Engineer: The target is a DUF861 domain-containing protein from Pseudomonadota. Its sequence: MIAGAPEVQVRNFFTDPSQQFFAGRWSATRGKWRVRYTENELCVMTSGRVTIESVTGERSSFGPGEAFVVPAGFAGTWEVVEDCSKIYAVFEARP
The starting binder is a nanobody, and both chains are numbered sequentially as shown: EVQLVESGGGLVQAGGSLRLSCVASGITYGLQYMAWYRQPPGNERDWVATILNELKQYADSVKGRFTVSRDNAKNTLYLQMNSLEPEDTATYYCWDLYRNIWGQGTLVTVSS

Backbone model:
């Protein structure tokens, strides 16, 4: 954790039989933390605002109605700028 | 199938430390979204700690004493428990949040 005291809630409502595809809802209060993805994640923001920054300094910001993918191998930070919510779909590939 | 097995529980004196392990099998790397729960004797399961990607969250009763971590190379989730109190006596479970899979638990007994 880098900044703030974010509180995150996850409500996963689907896991496929192979246990590789997950979908659900996610919400968080303001904060900033490091991430390192082994999974591919589609995010669709439903409220608030987030900023995603890679370890090489590339930044993107997303608000309600905007969609983005965080690919496997991504390393950087997630920042919740305004308390937010999203719908997610996650795929974790097997080796 | 992903399967979770906890270990490292035992009898410890108050003020002592234990490290619990939760070893996952059938996973392709990344115990990314995991939690520890505990069930005191005669009570319901209580949340202890969660690790969401790199974000760690703790119950107020364990903050500053317990630390969750993982080692993806070993497919293992850890709970480091320091400054143990008799009230920490419980069976400890790991949980894969996305896959909704629980381990069978490891018993921790803290004597005064």
Structures here are computed models, and binding is judged in silico from how a model rates the interface; nothing is measured.

Engineer: The first step pairs Q32N in CDR1 with Y98L in CDR3. Does the pair give the binder better affinity for the target than the reference has?

Analyst: No, the predicted affinity is far poorer, so the reference stays. Binder Y98 packs on target N12, F22, Y88 and V90. L98 keeps the backbone H-bonds to N12 and T15 but loses Y88 and V90, probably because leucine is smaller and has no ring. N32 trades an H-bond to the backbone of R36 for ones to T38 and E39. The step can't say which mutation costs more.

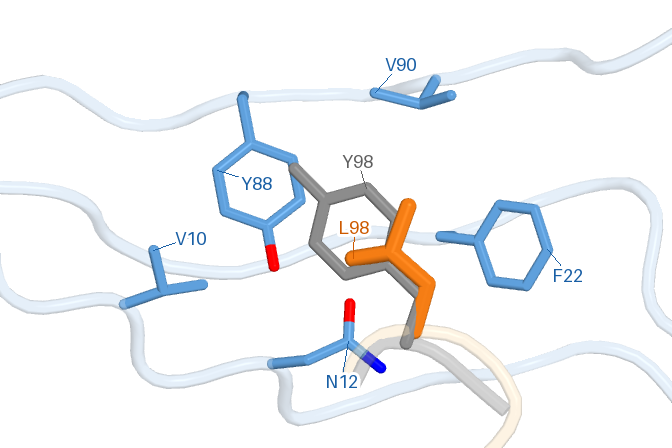
Close-up of Y98L, with the old side chain in gray, the new one in orange and target residues V10, N12, F22, Y88 and V90 in blue. Only one of the repeated predictions is pictured each time, with dashes for its possible hydrogen bonds; only those that persist from model to model count as bonds in the text.

Engineer: Next come L55E in CDR2 and L97N in CDR3. Is this variant an improvement in binding?

Analyst: No, a large regression is predicted, and the reference is unchanged. Binder L55 sits against target M1, P6, V8 and W33, while L97 touches V10. The variant gives no reliable model of either new contact. A likely reason for the drop is polarity: a charge and an amide replace two greasy side chains on a largely nonpolar surface.

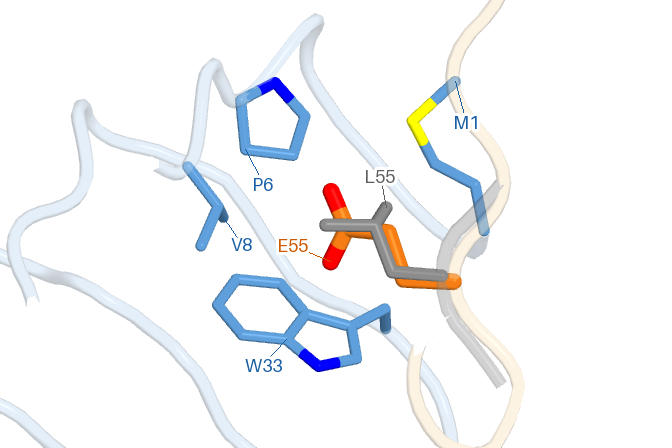
L55E laid onto the earlier design's pose, near target residues M1, P6, V8 and W33.

Engineer: Now two CDR3 neighbors change together, Y98T and R99K. Does that strengthen or weaken the complex?

Analyst: It weakens it greatly, by prediction, and the reference stands. In the reference, R99 H-bonds to the backbone of target Q19 and packs on Q19 and F22, beside the Y98 contacts. Neither replacement settles into a trustworthy position. Threonine's small size may be part of the problem; lysine keeps the positive charge, so charge alone doesn't explain the result.

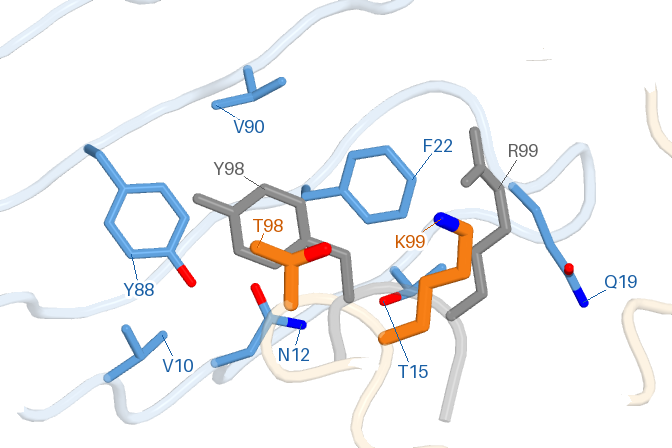
Close-up of Y98T and R99K, with target residues V10, N12, T15, Q19, F22, Y88 and V90.

Engineer: Suppose the reference acquires L52P in CDR2 and R99Q in CDR3. Which way does binding move?

Analyst: Downward, and far, according to the model. The reference is kept. Binder L52 packs on target V8 and V10, and R99 holds Q19 and F22. Both new residues lack a dependable placement, so their contacts can't be compared. Both are also smaller than what they replace, which plausibly leaves less surface covered.

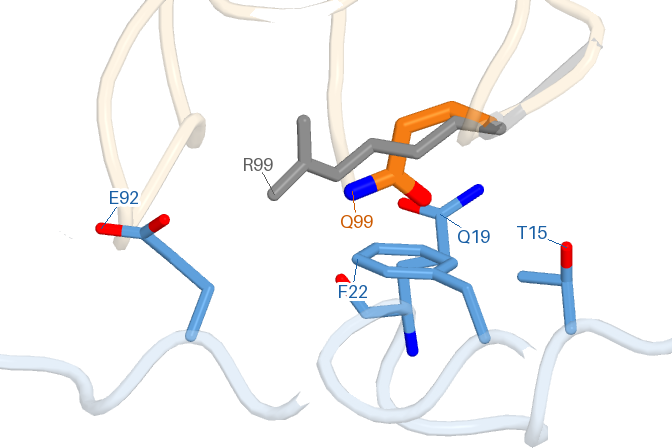
R99Q laid onto the earlier design's pose, near target residues T15, Q19, F22 and E92.

Engineer: What about L55I in CDR2 with Y98L in CDR3? Is the affinity better than the reference's?

Analyst: No, it is predicted to be far poorer, and nothing carries forward. I55 still packs on target V8 and W33 but drops M1 and P6. L98 again keeps its backbone H-bonds to N12 and T15 and again loses Y88 and V90. The missing aromatic ring is a reasonable suspect, though the isoleucine may contribute.

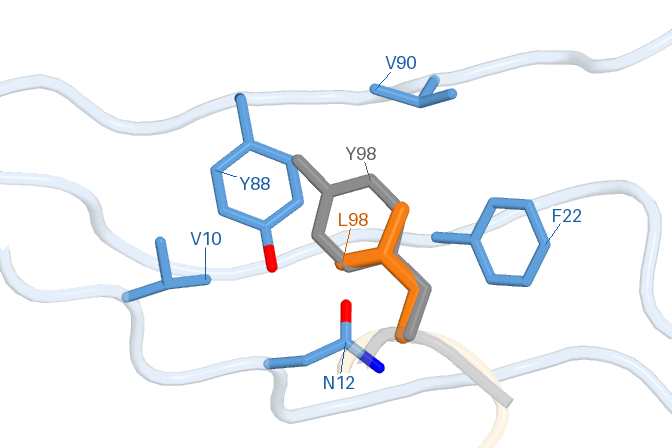
Close-up of Y98L, with target residues V10, N12, F22, Y88 and V90.

Engineer: The same two positions take L55G and Y98D. Does this variant represent an improvement?

Analyst: No, it is a large predicted regression, and the reference holds. Glycine has no side chain to offer target M1, P6, V8 and W33, and aspartate puts a small charged group where Y98 meets F22, Y88 and V90. That loss of nonpolar bulk probably matters, but the model isn't sure where either residue sits.

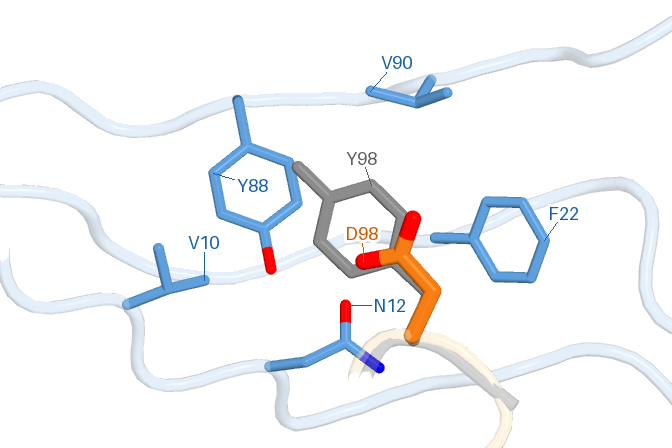
Y98D laid onto the earlier design's pose, near target residues V10, N12, F22, Y88 and V90.

Engineer: This step moves to Y29L in CDR1 and Q57V in CDR2. Is the complex stronger or weaker?

Analyst: Much weaker, the model predicts, so the reference remains. Binder Y29 packs on target P95, and Q57 H-bonds to the backbone of V8. Valine's side chain can't form an H-bond, which may explain part of the loss. The new contacts are too uncertain to read, and leucine's share is unknown.

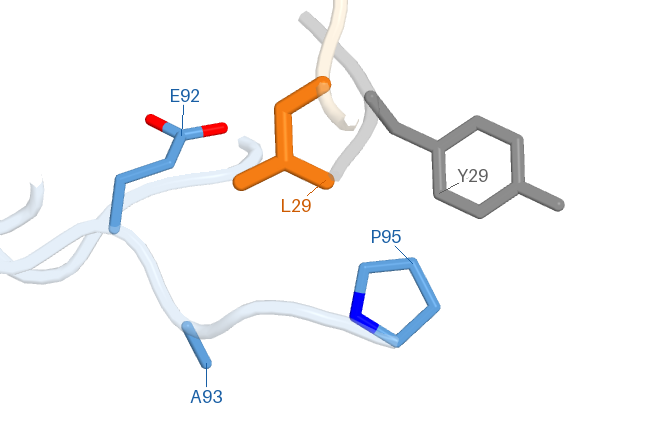
Close-up of Y29L, with target residues E92, A93 and P95.

Engineer: Say the reference acquires I27E in CDR1 and L97I in CDR3. Where does binding go?

Analyst: Upward, by prediction, and this variant becomes the new reference. I27 has no steady target contact, whereas E27 forms a salt bridge with target R94; opposite charges are a plausible source of the gain. I97 packs on V10, just as L97 does. Elsewhere, Q32 now packs on T38 and E39, and E54 pairs with R36, while T28 leaves P95. The two mutations' shares can't be separated.

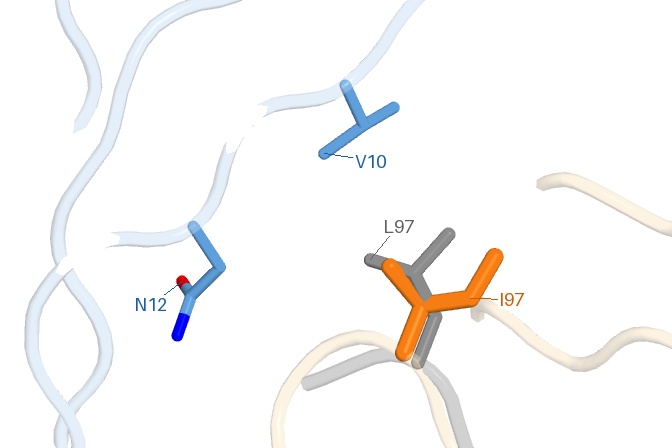
Close-up of L97I, with target residues V10 and N12.

Engineer: From that new reference, T28I in CDR1 joins N100Q in CDR3. Is the affinity better?

Analyst: Yes, better affinity is predicted, and the pair is carried forward. N100 makes no steady contact, but the longer Q100 H-bonds to the backbone of target N12, perhaps because of its extra reach. Position 28 touches nothing steadily before or after, so the contacts don't show what isoleucine adds. The backbone H-bond from V2 to Q19 disappears.

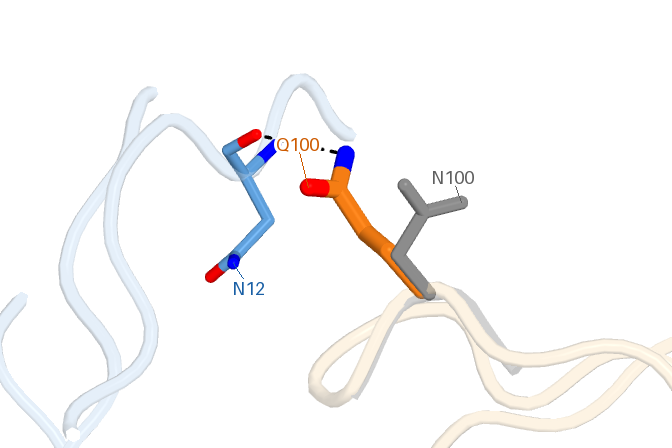
Close-up of N100Q, with target residue N12.

Engineer: Y33W in CDR1 now comes with Y98T in CDR3. Is that an improvement?

Analyst: No, it is a large predicted regression, and the reference stays. Binder Y33 packs on target V10 and W26 and H-bonds to W26. W33 keeps the packing and adds Y88, but loses the H-bond. T98 retains the backbone H-bonds to N12 and T15, yet no longer covers Y88 and V90. Threonine's small, ringless side chain is a likely contributor.

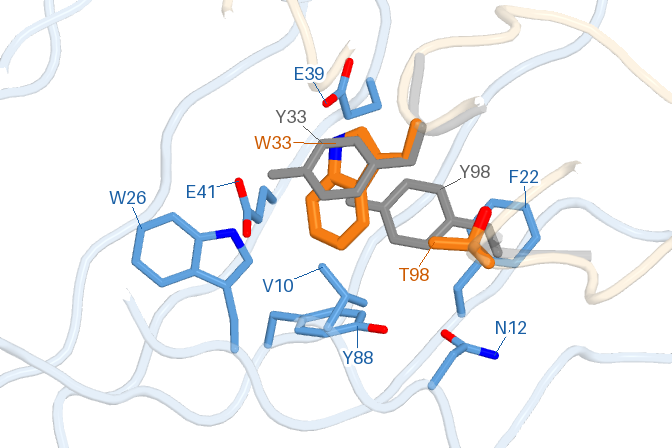
Close-up of Y98T and Y33W, with target residues V10, N12, F22, W26, E39, E41 and Y88.

Engineer: Does Y29P in CDR1, together with R99M in CDR3, strengthen or weaken the complex?

Analyst: It weakens it severely in the prediction, and the reference is unchanged. Y29 packs on target E92 and P95, while R99 H-bonds to the backbone of Q19 and packs on Q19 and F22. Methionine's side chain has no charge or H-bond donor, a plausible handicap here. Neither replacement is placed with confidence.

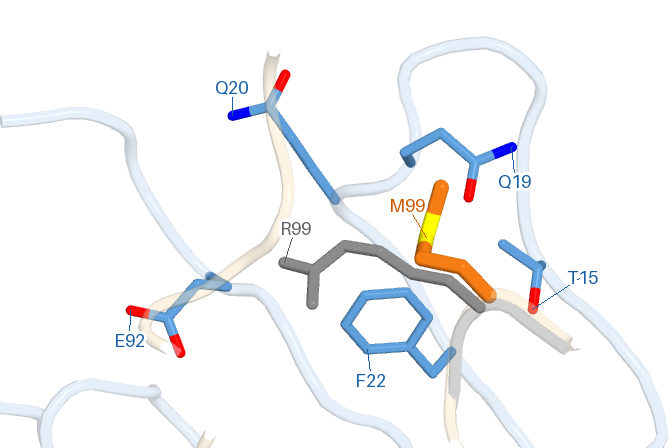
R99M laid onto the earlier design's pose, near target residues T15, Q19, Q20, F22 and E92.

Engineer: If the reference takes two arginines in CDR1, Y29R and Y33R, which way does binding go?

Analyst: Probably nowhere; the prediction is about level, and the reference is kept. R29 gains H-bonds to the backbone of target A93 and R94 while still packing on E92 and P95. R33 gives up V10 and W26 for faint contact with Y37, E39 and E41. R99 gains a salt bridge with E92, but E27 loses its own with R94. Gains and losses may simply offset.

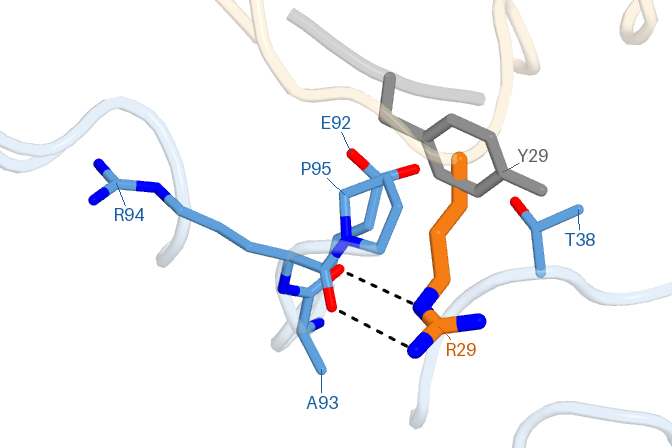
Close-up of Y29R, with target residues T38, E92, A93, R94 and P95.

Engineer: Y29H in CDR1 is paired with K56P in CDR2. Does this beat the reference on affinity?

Analyst: Yes, the predicted affinity is better, and this becomes the new reference. H29 packs on target T38, E92, R94 and P95, a wider set than Y29 reaches. K56 has no steady contact, while P56 packs on I2, where a nonpolar side chain plausibly suits better than a charged one. G30 also gains a backbone H-bond to E92, though E27's salt bridge with R94 is lost. Credit belongs to the pair.

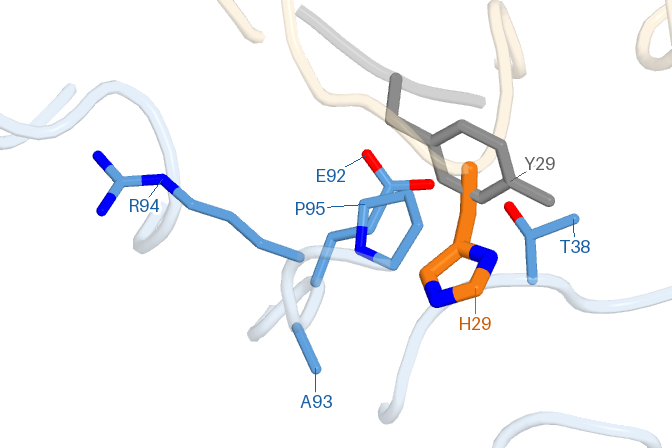
Close-up of Y29H, with target residues T38, E92, A93, R94 and P95.

Engineer: Q32N in CDR1 returns, this time with R99G in CDR3. Is it an improvement?

Analyst: No, a plain regression is predicted, and the reference stays. In the current reference, Q32 H-bonds to target E39 and the backbone of R36; N32 keeps only an H-bond to T38. R99 packs on Q19 and F22 and pairs with E92. Glycine has no side chain for any of that, a likely part of the loss, and retains just a backbone H-bond to Q19.

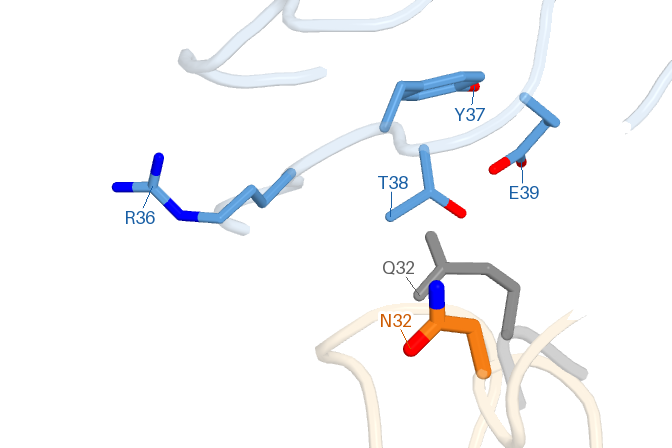
Close-up of Q32N, with target residues R36, Y37, T38 and E39.

Engineer: Two CDR2 neighbors change next, L55I and P56Y. Is the complex stronger or weaker?

Analyst: Weaker, by prediction, and the reference holds. L55 packs on target I2, P6, V8 and W33; I55 is left with M1 and W33. Y56 finds no steady contact, where P56 touches I2. The reduced nonpolar contact probably hurts, but H29 also leaves R94 and G30 loses its H-bond to E92.

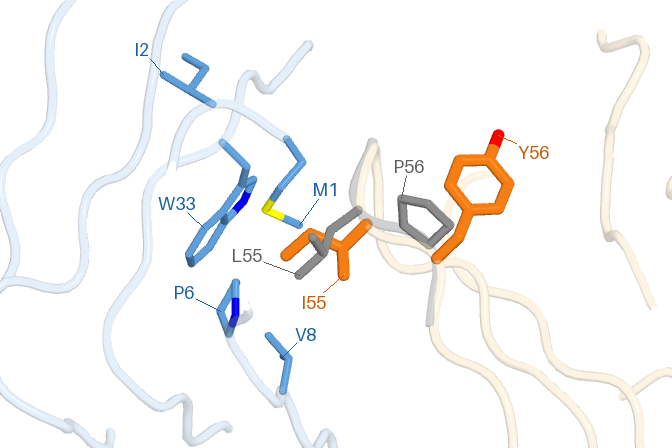
Close-up of L55I and P56Y, with target residues M1, I2, P6, V8 and W33.

Engineer: Picture the reference with Q32G in CDR1 and Q57S in CDR2. Which direction does binding move?

Analyst: Downward, most likely, and the reference is not replaced. Both glutamines lose their target contacts: Q32 its hold on R36, T38 and E39, and Q57 its H-bond to the backbone of V8. Glycine has no side chain and serine a short one, so lost reach is the probable reason.

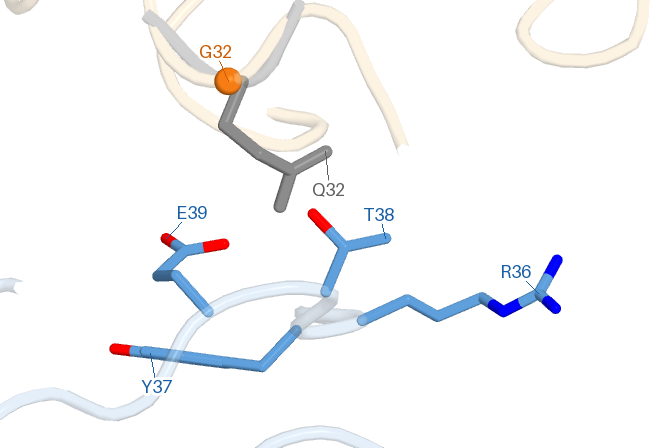
Close-up of Q32G, with target residues R36, Y37, T38 and E39.

Engineer: Which design finishes as the overall best?

Analyst: The one carrying I27E, T28I, Y29H, K56P, L97I and N100Q. It is predicted to bind far better than the start. Its sequence: EVQLVESGGGLVQAGGSLRLSCVASGEIHGLQYMAWYRQPPGNERDWVATILNELPQYADSVKGRFTVSRDNAKNTLYLQMNSLEPEDTATYYCWDIYRQIWGQGTLVTVSS

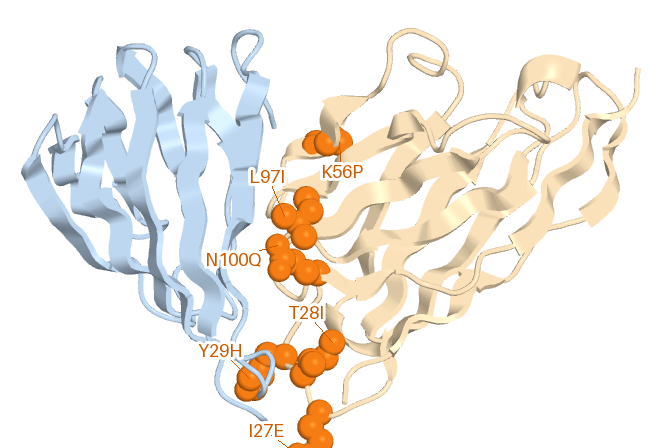
The whole final complex, with the target in pale blue, the binder in pale orange and the side chains that differ from the start as orange spheres.

Engineer: So what does this target want from a binder?

Analyst: The predictions favor a nonpolar core with polar contacts around it. At position 98, they favor tyrosine against target F22, Y88 and V90: leucine, threonine and aspartate all come with large losses, though always alongside another mutation. In CDR2, L55 suits the patch of I2, P6, V8 and W33; glutamate, glycine and isoleucine all appear in weaker variants. L52 covers V8 and V10, and position 97 accepts leucine or isoleucine against V10.

Around that core, Q32 and Q57 supply side chains long enough to H-bond to the target, and their replacements appear only in losing pairs. R99 reaches Q19, F22 and E92; lysine, glutamine, methionine and glycine all accompany losses, so arginine is the safer choice. Q100 adds an H-bond to the backbone of N12.

The edge near E92, R94 and P95 is more flexible. Histidine at 29 arrives with a gain and arginine holds level, while leucine and proline appear in much weaker pairs. E27 enters with a gain, but its salt bridge is absent from the final model, so its lasting value is unclear. P56 fits beside I2. Position 33 is unresolved, and I28 has no contact to explain its place.

What to avoid, on these predictions, is putting charge or small side chains into the nonpolar core, or shortening the polar side chains around it. Since every step changes two residues, these remain leanings about positions, not proof of what any single mutation does.